Biochemist: The target is the RNA polymerase sigma factor 70 region 4 type 2 domain-containing protein from Streptomyces.

Target sequence: MSAAADDPAPDPGGAEDACEREIEVLYAAFQPVVQRKATLAAAGHTQDAWDATQHAFIKAWEHLRRPDAPHVANWQGWLVKTAVRHVLFARRHDSSTVPLEDTDRPGDQVLLEDHVVLKETYQSTLDAIADLTERQRQALVLVHIAGCSTTEAARDMGVTNSTVRNLIHQARSRLTAATGEASDV

Starting minibinder: MSKREQRRRLERFAGKDPFDRLIAFLWFFTDNPDASPEEIRRFEEALKNGRFEEFLEERYPEEEEE

Here is the predicted structure of the unmutated complex.
Amino acid sequence: MSAAADDPAPDPGGAEDACEREIEVLYAAFQPVVQRKATLAAAGHTQDAWDATQHAFIKAWEHLRRPDAPHVANWQGWLVKTAVRHVLFARRHDSSTVPLEDTDRPGDQVLLEDHVVLKETYQSTLDAIADLTERQRQALVLVHIAGCSTTEAARDMGVTNSTVRNLIHQARSRLTAATGEASDV
Amino acid sequence: MSKREQRRRLERFAGKDPFDRLIAFLWFFTDNPDASPEEIRRFEEALKNGRFEEFLEERYPEEEEE
Repeated sequence: MSAAADDPAPDPGGAEDACEREIEVLYAAFQPVVQRKATLAAAGHTQDAWDATQHAFIKAWEHLRRPDAPHVANWQGWLVKTAVRHVLFARRHDSSTVPLEDTDRPGDQVLLEDHVVLKETYQSTLDAIADLTERQRQALVLVHIAGCSTTEAARDMGVTNSTVRNLIHQARSRLTAATGEASDV
Repeated sequence: MSKREQRRRLERFAGKDPFDRLIAFLWFFTDNPDASPEEIRRFEEALKNGRFEEFLEERYPEEEEE
């Protein structure tokens, strides 16, 4: 007995149209947030961030098309975690990938050009993230950029919670020194 | 994310620890893609001069619909 027995039987094309509408709403609402967080995770590698962002929305679309897919209560968090995990763990992001030249993403371009202090802080953070060890970056980015718990991060990395906390402690010192936020540097 | 949730998160990171302030900046910046360069600059100044709570009251007033 189907739970939808009282509804008109929709055309299968109608269900596809509803999914397309919903993905368009998600993209309009969250693409800039996802892109910016993926860029931090990628330490400024713009092509990797773009690929991860597109990957996340493709996975969201696949999720919406599955009739048995679990409900997603927080799409922003879901998309950000999906994109960040792609940046950190997908193997196609070694340095052999030819990056796009500086892309003319409107949001990113406005950010980089219009505010010297903002650009300086943001760029210093990207440089500092790039200088972390791979494990330090994974731990920091999963917990503080993607919003994972230390338990989630430990599972993603295949380490203990204690190791995640140690890695974040190490990354914290590095980021603070590199950005100068501690003082009037 | 609602403004109320953004405020709650930012308040937790607004301590005197330089790392917490950096994380608050990153969250504000990434969660508010529509923020003007002026608004972002005011956020950074509030972090530096210790007036972060005043910034939050102006940007995220809790109860005043006004």

Structural biologist: Every structure and outcome here is computed rather than measured, with effects inferred by comparing predicted interfaces.

Biochemist: What does L22M+T30I do? In the binder's second helix, L22 rests against target T179, while T30 contacts target R36 and hydrogen-bonds to K37.

Structural biologist: It is predicted to bind worse than the starting design, and no reliable pose emerges. Isoleucine lacks threonine's hydroxyl, which may matter beside K37, but either substitution could be responsible.

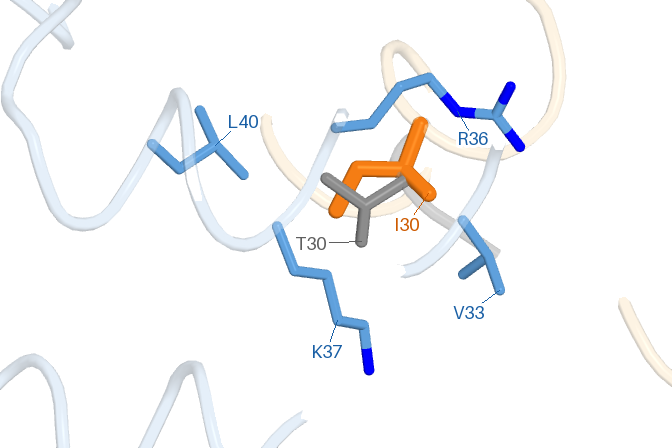
T30I near target V33, R36, K37 and L40, with the old side chain gray, the new one orange and target residues blue. In every panel, a dashed line is a polar contact in that particular model; the text goes by what most predictions agree on, which may be fewer bonds.

Biochemist: And F25L? That second-helix ring lies against target L118 and T121.

Structural biologist: The score is essentially unchanged, so the start remains the incumbent. Leucine keeps the L118 contact without T121, suggesting that a smaller hydrophobic group suffices in this setting.

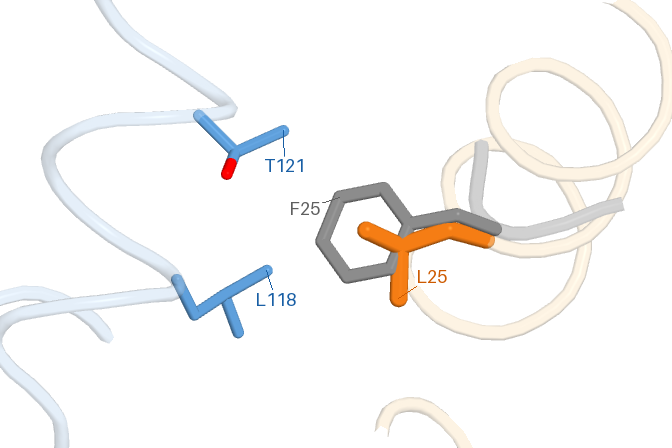
F25L with target L118 and T121.

Biochemist: R51E reverses a charge in the binder's fourth helix, where the arginine has no lasting contact with the target.

Structural biologist: It ties with the incumbent in silico and is not kept. Glutamate finds no partner either, which probably explains the indifference.

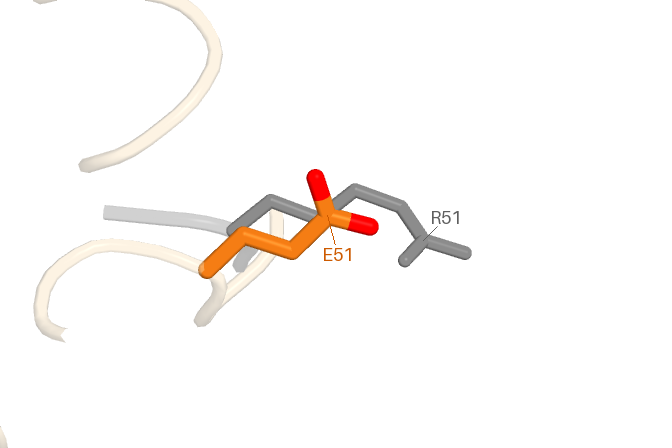
R51E, with no target residue near enough to draw.

Biochemist: What about D17Q? The binder's D17, in the loop before the second helix, forms a salt bridge with target R172.

Structural biologist: That is a predicted loss, with no dependable placement of the binder. Glutamine can hydrogen-bond but is neutral, so the missing charge pair is a likely cause.

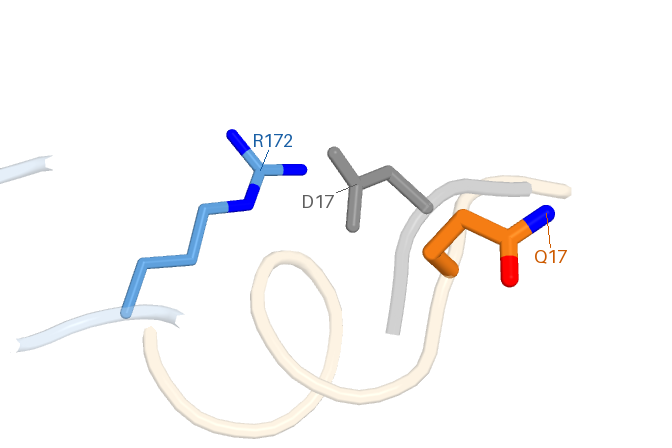
D17Q with target R172.

Biochemist: L22F+N32E changes the leucine on target T179 and a loop asparagine that only grazes target R36.

Structural biologist: The pair underperforms in silico, and the docking becomes uncertain. A ring might crowd position 22, but I cannot separate that from the added charge at 32.

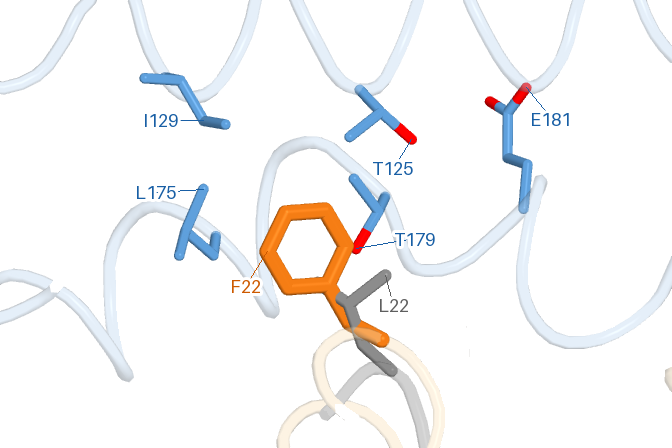
L22F with target T125, I129, L175, T179 and E181.

Biochemist: Then F13I+I23F? The binder's F13, in the first helix, brushes target H144, and I23, in the second, sits against it.

Structural biologist: This design is inferior by the score and has no trustworthy pose. Moving the aromatic bulk may spoil the fit around the histidine, though neither substitution is tested alone.

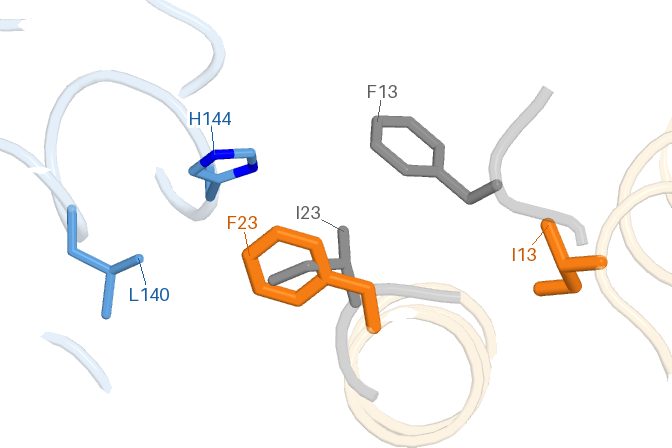
I23F and F13I with target L140 and H144.

Biochemist: How does T30M fare alone, replacing the threonine that touches target R36 and bonds to K37?

Structural biologist: It is predicted to bind far worse, with no credible complex. Both hydrophobic replacements at 30 accompany losses, so I infer that the site suits a small side chain with a hydroxyl.

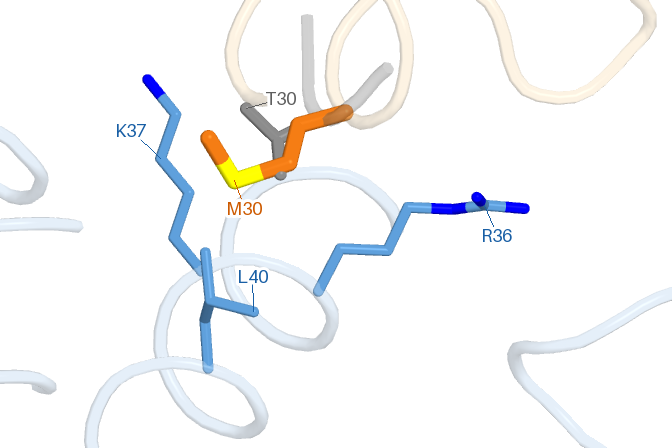
T30M with target R36, K37 and L40.

Biochemist: P37E+R41L alters the binder's third helix. P37 leans on target H115, and R41 has no consistent partner.

Structural biologist: It outperforms the start in silico and becomes the incumbent. E37 adds a hydrogen bond to H115, L41 meets target L118, and binder P18 picks up target E181. Both the polar bond and the hydrophobic contact could contribute.

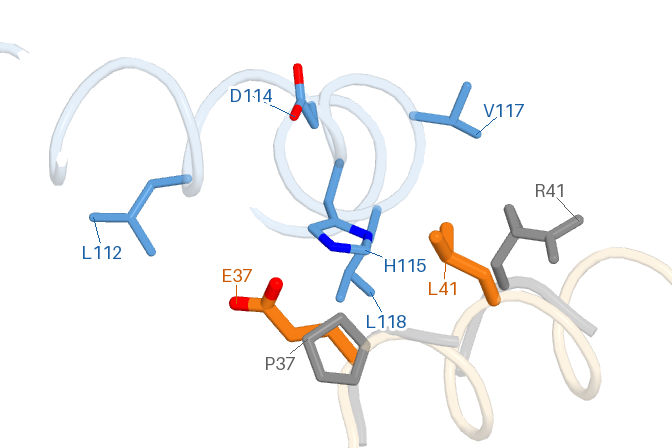
P37E and R41L with target L112, D114, H115, V117 and L118.

Biochemist: What of L22I+W27L? In the incumbent, L22 touches target L175 and T179, and W27 hydrogen-bonds to the backbone of target H144.

Structural biologist: A predicted gain, and both are carried forward. I22 keeps the same partners, while L27 gives up the bond and only skims target K37 and H144. Binder F13, L26 and E37 gain packing against target H144, I145 and L118, respectively. Perhaps removing the bulky indole lets the neighbors settle closer, but the credit cannot be divided.

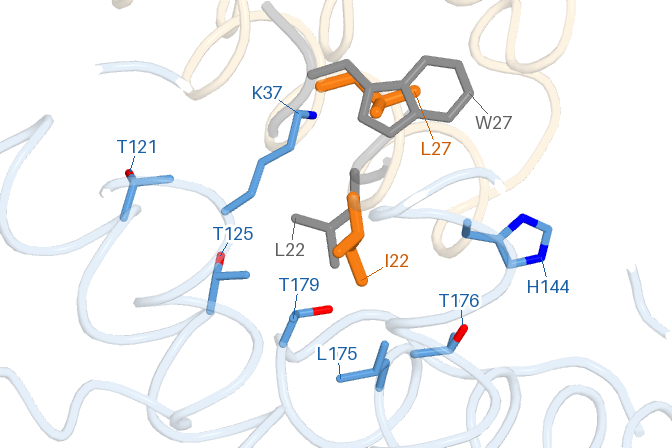
L22I and W27L with target K37, T121, T125, H144, L175, T176 and T179.

Biochemist: D17I+F25L replaces the aspartate paired with target R172 and the ring now lying on target T121 and Y122.

Structural biologist: The predicted loss is large, and no convincing pose remains. I suspect the broken salt bridge, since D17Q also loses and F25L alone is neutral, although in an earlier background.

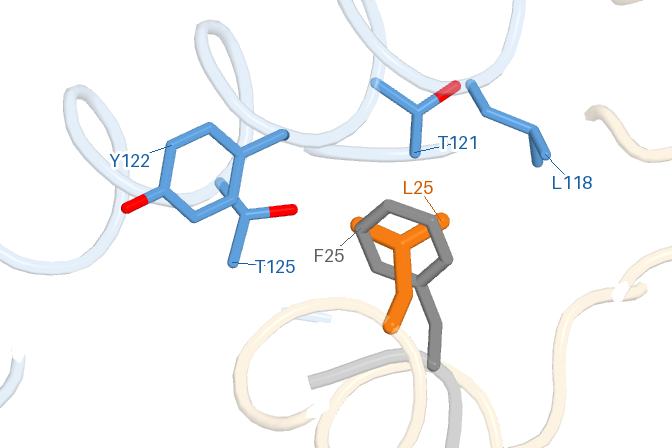
F25L with target L118, T121, Y122 and T125.

Biochemist: And F13Q+F19D? F13 contacts target H144, while F19, in the second helix, nestles among target L140, H144, R172 and L175.

Structural biologist: It is far inferior by the score. Q13 hydrogen-bonds to H144, and D19 touches R172 and bonds to target S173 and T176. However, position 19 loses L140, H144 and L175, and binder P18 leaves T176. The new polar bonds apparently cannot replace the aromatic packing.

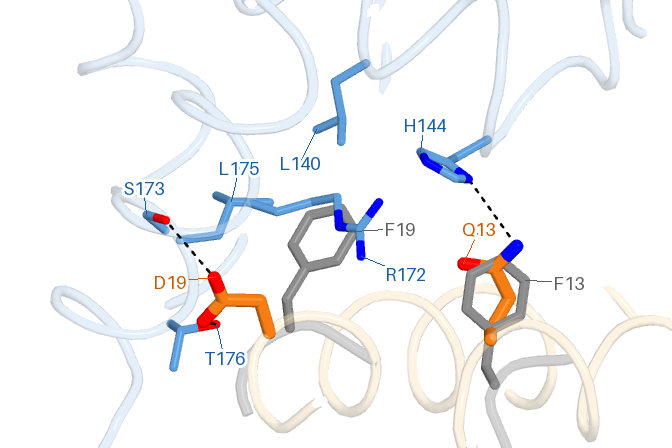
F19D and F13Q with target L140, H144, R172, S173, L175 and T176.

Biochemist: F13Y adds a hydroxyl to the binder ring that rests on target H144.

Structural biologist: This one is predicted to bind better and takes over as incumbent, although binder E37 loses target L118. Tyrosine preserves the packing on H144 and also hydrogen-bonds to it, a combination that plausibly suits a ring both aromatic and polar.

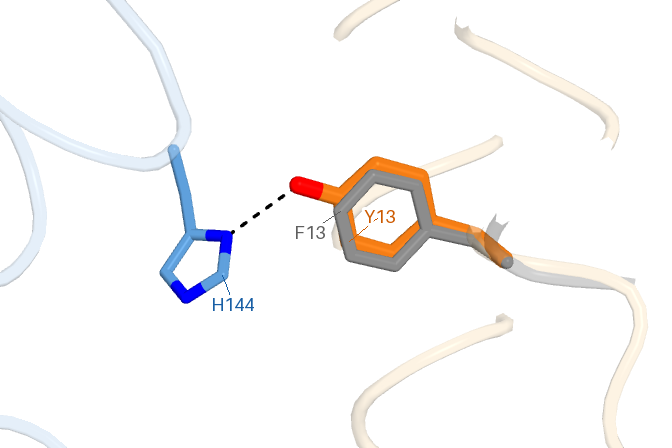
F13Y with target H144.

Biochemist: What happens with I23S+E37S? I23 contacts target H144. E37 touches target L111, L112 and H115, bonds to H115, and lies near the like-charged D114.

Structural biologist: It underperforms badly in silico. S23 has no stable contact and S37 retains only packing on H115. Both serines seem too short for these sites, and a new salt bridge from binder D20 to target R172 does not compensate.

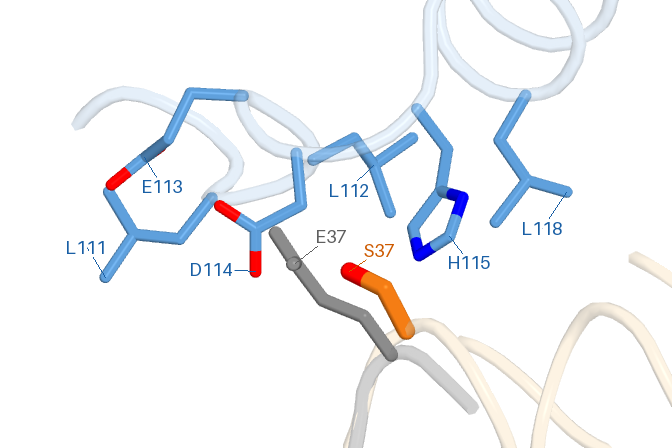
E37S with target L111, L112, E113, D114, H115 and L118.

Biochemist: F19E+I22Q makes two second-helix residues polar. F19 contacts target L140, H144, R172 and L175, and I22 contacts L175 and T179.

Structural biologist: Predicted binding is much worse. E19 touches R172 and bonds to target T176 but abandons the other three partners. Q22 keeps its packing and bonds to target T125, while binder D20 replaces D17 as R172's salt-bridge partner. Both designs with an acid at 19 lose heavily, which points toward that hydrophobic patch without proving it.

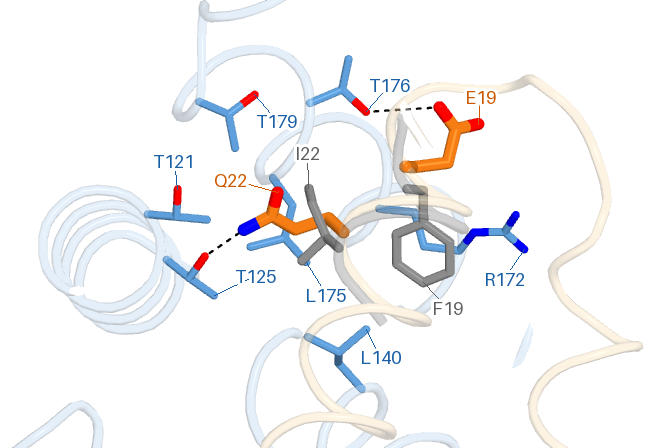
F19E and I22Q with target T121, T125, L140, R172, L175, T176 and T179.

Biochemist: How about I40Y+E44L in the third helix? I40 sits on target L118, and E44 both touches and hydrogen-bonds to target T121.

Structural biologist: The design is superior by the score and is the new incumbent. Y40 covers target L112 and L118 and bonds to R36, while L44 still touches T121 without the bond. Binder P33 gains R36, and E37 trades packing on H115 for backbone bonds to target E113 and D114. Tyrosine's longer reach may help, though its effect is not isolated.

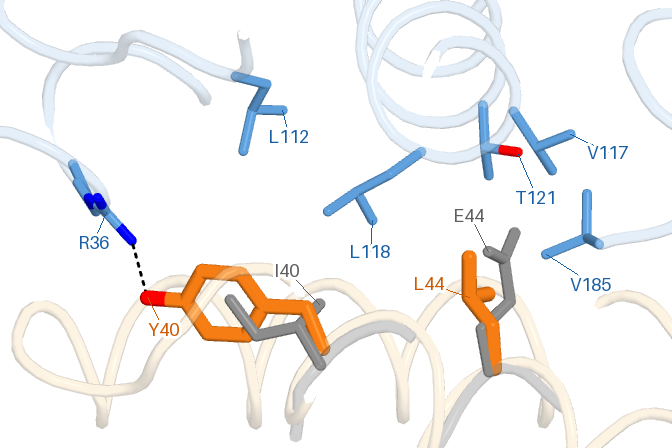
I40Y and E44L with target R36, L112, V117, L118, T121 and V185.

Biochemist: F29L+D31Q changes the end of the second helix. F29 contacts target R36, V110, L112 and Y122, with a backbone bond to R36, and D31 forms a salt bridge with target K37.

Structural biologist: That brings a large predicted loss. L29 shifts to target L40 and A41, Q31 has no regular partner, and third-helix contacts rearrange. Losing the ring's broad packing, the charge pair or both could explain it.

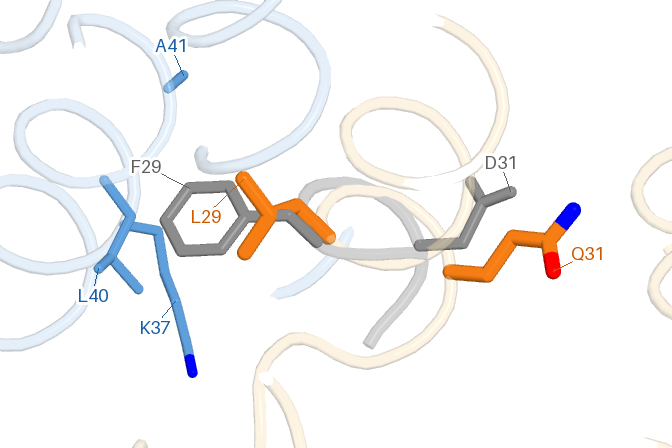
F29L and D31Q with target K37, L40 and A41, the old binder laid onto the new pose.

Biochemist: And E37Q+E38S? E37 touches target L112, D114 and L118 and bonds to the backbone of E113, D114 and H115, despite D114's matching charge. E38 hardly reaches H115.

Structural biologist: Predicted binding is about the same, so the incumbent stays. Q37 bonds to the backbone of target L111 and touches L111, L112, H115 and L118, while S38 remains peripheral. Binder P33 loses target R36, and Y40 loses L112. Length and hydrogen bonding may matter more than charge at 37.

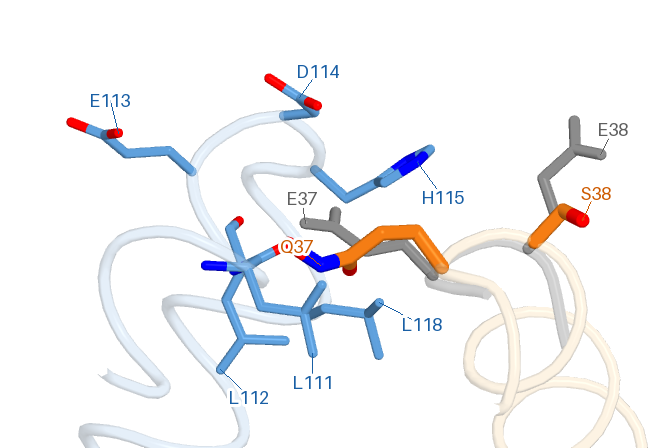
E37Q and E38S with target L111, L112, E113, D114, H115 and L118.

Biochemist: Which design is best overall?

Structural biologist: The one carrying F13Y+L22I+W27L+P37E+I40Y+R41L+E44L, which has a confidently modelled interface and is predicted to bind far better than the start.

Final sequence: MSKREQRRRLERYAGKDPFDRIIAFLLFFTDNPDASEEEYLRFLEALKNGRFEEFLEERYPEEEEE

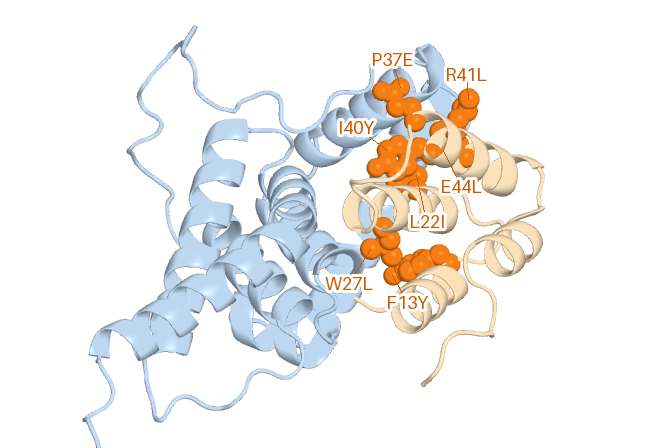
The final complex, with the target pale blue, the binder pale orange and side chains that differ from the start as orange spheres.

Biochemist: What does this target want from a binder?

Structural biologist: The predictions favor a hydrophobic second helix, with F19 against target L140, H144 and L175, aliphatic residues at 22, 23 and 26, and F29 against target V110, L112 and Y122. Around it they favor specific polar partners: Y13 for target H144, D17 for R172, and T30 and D31 for K37. In the third helix, they favor a long polar residue at 37 for the target's loop backbone, Y40 reaching target R36, and leucines at 41 and 44.

Single substitutions argue against neutralizing D17 or putting methionine at 30. Paired ones suggest, less certainly, avoiding acids at 19, serines at 23 and 37, and giving up F29 together with D31. Extra hydrogen bonds appear most useful when the packing is preserved.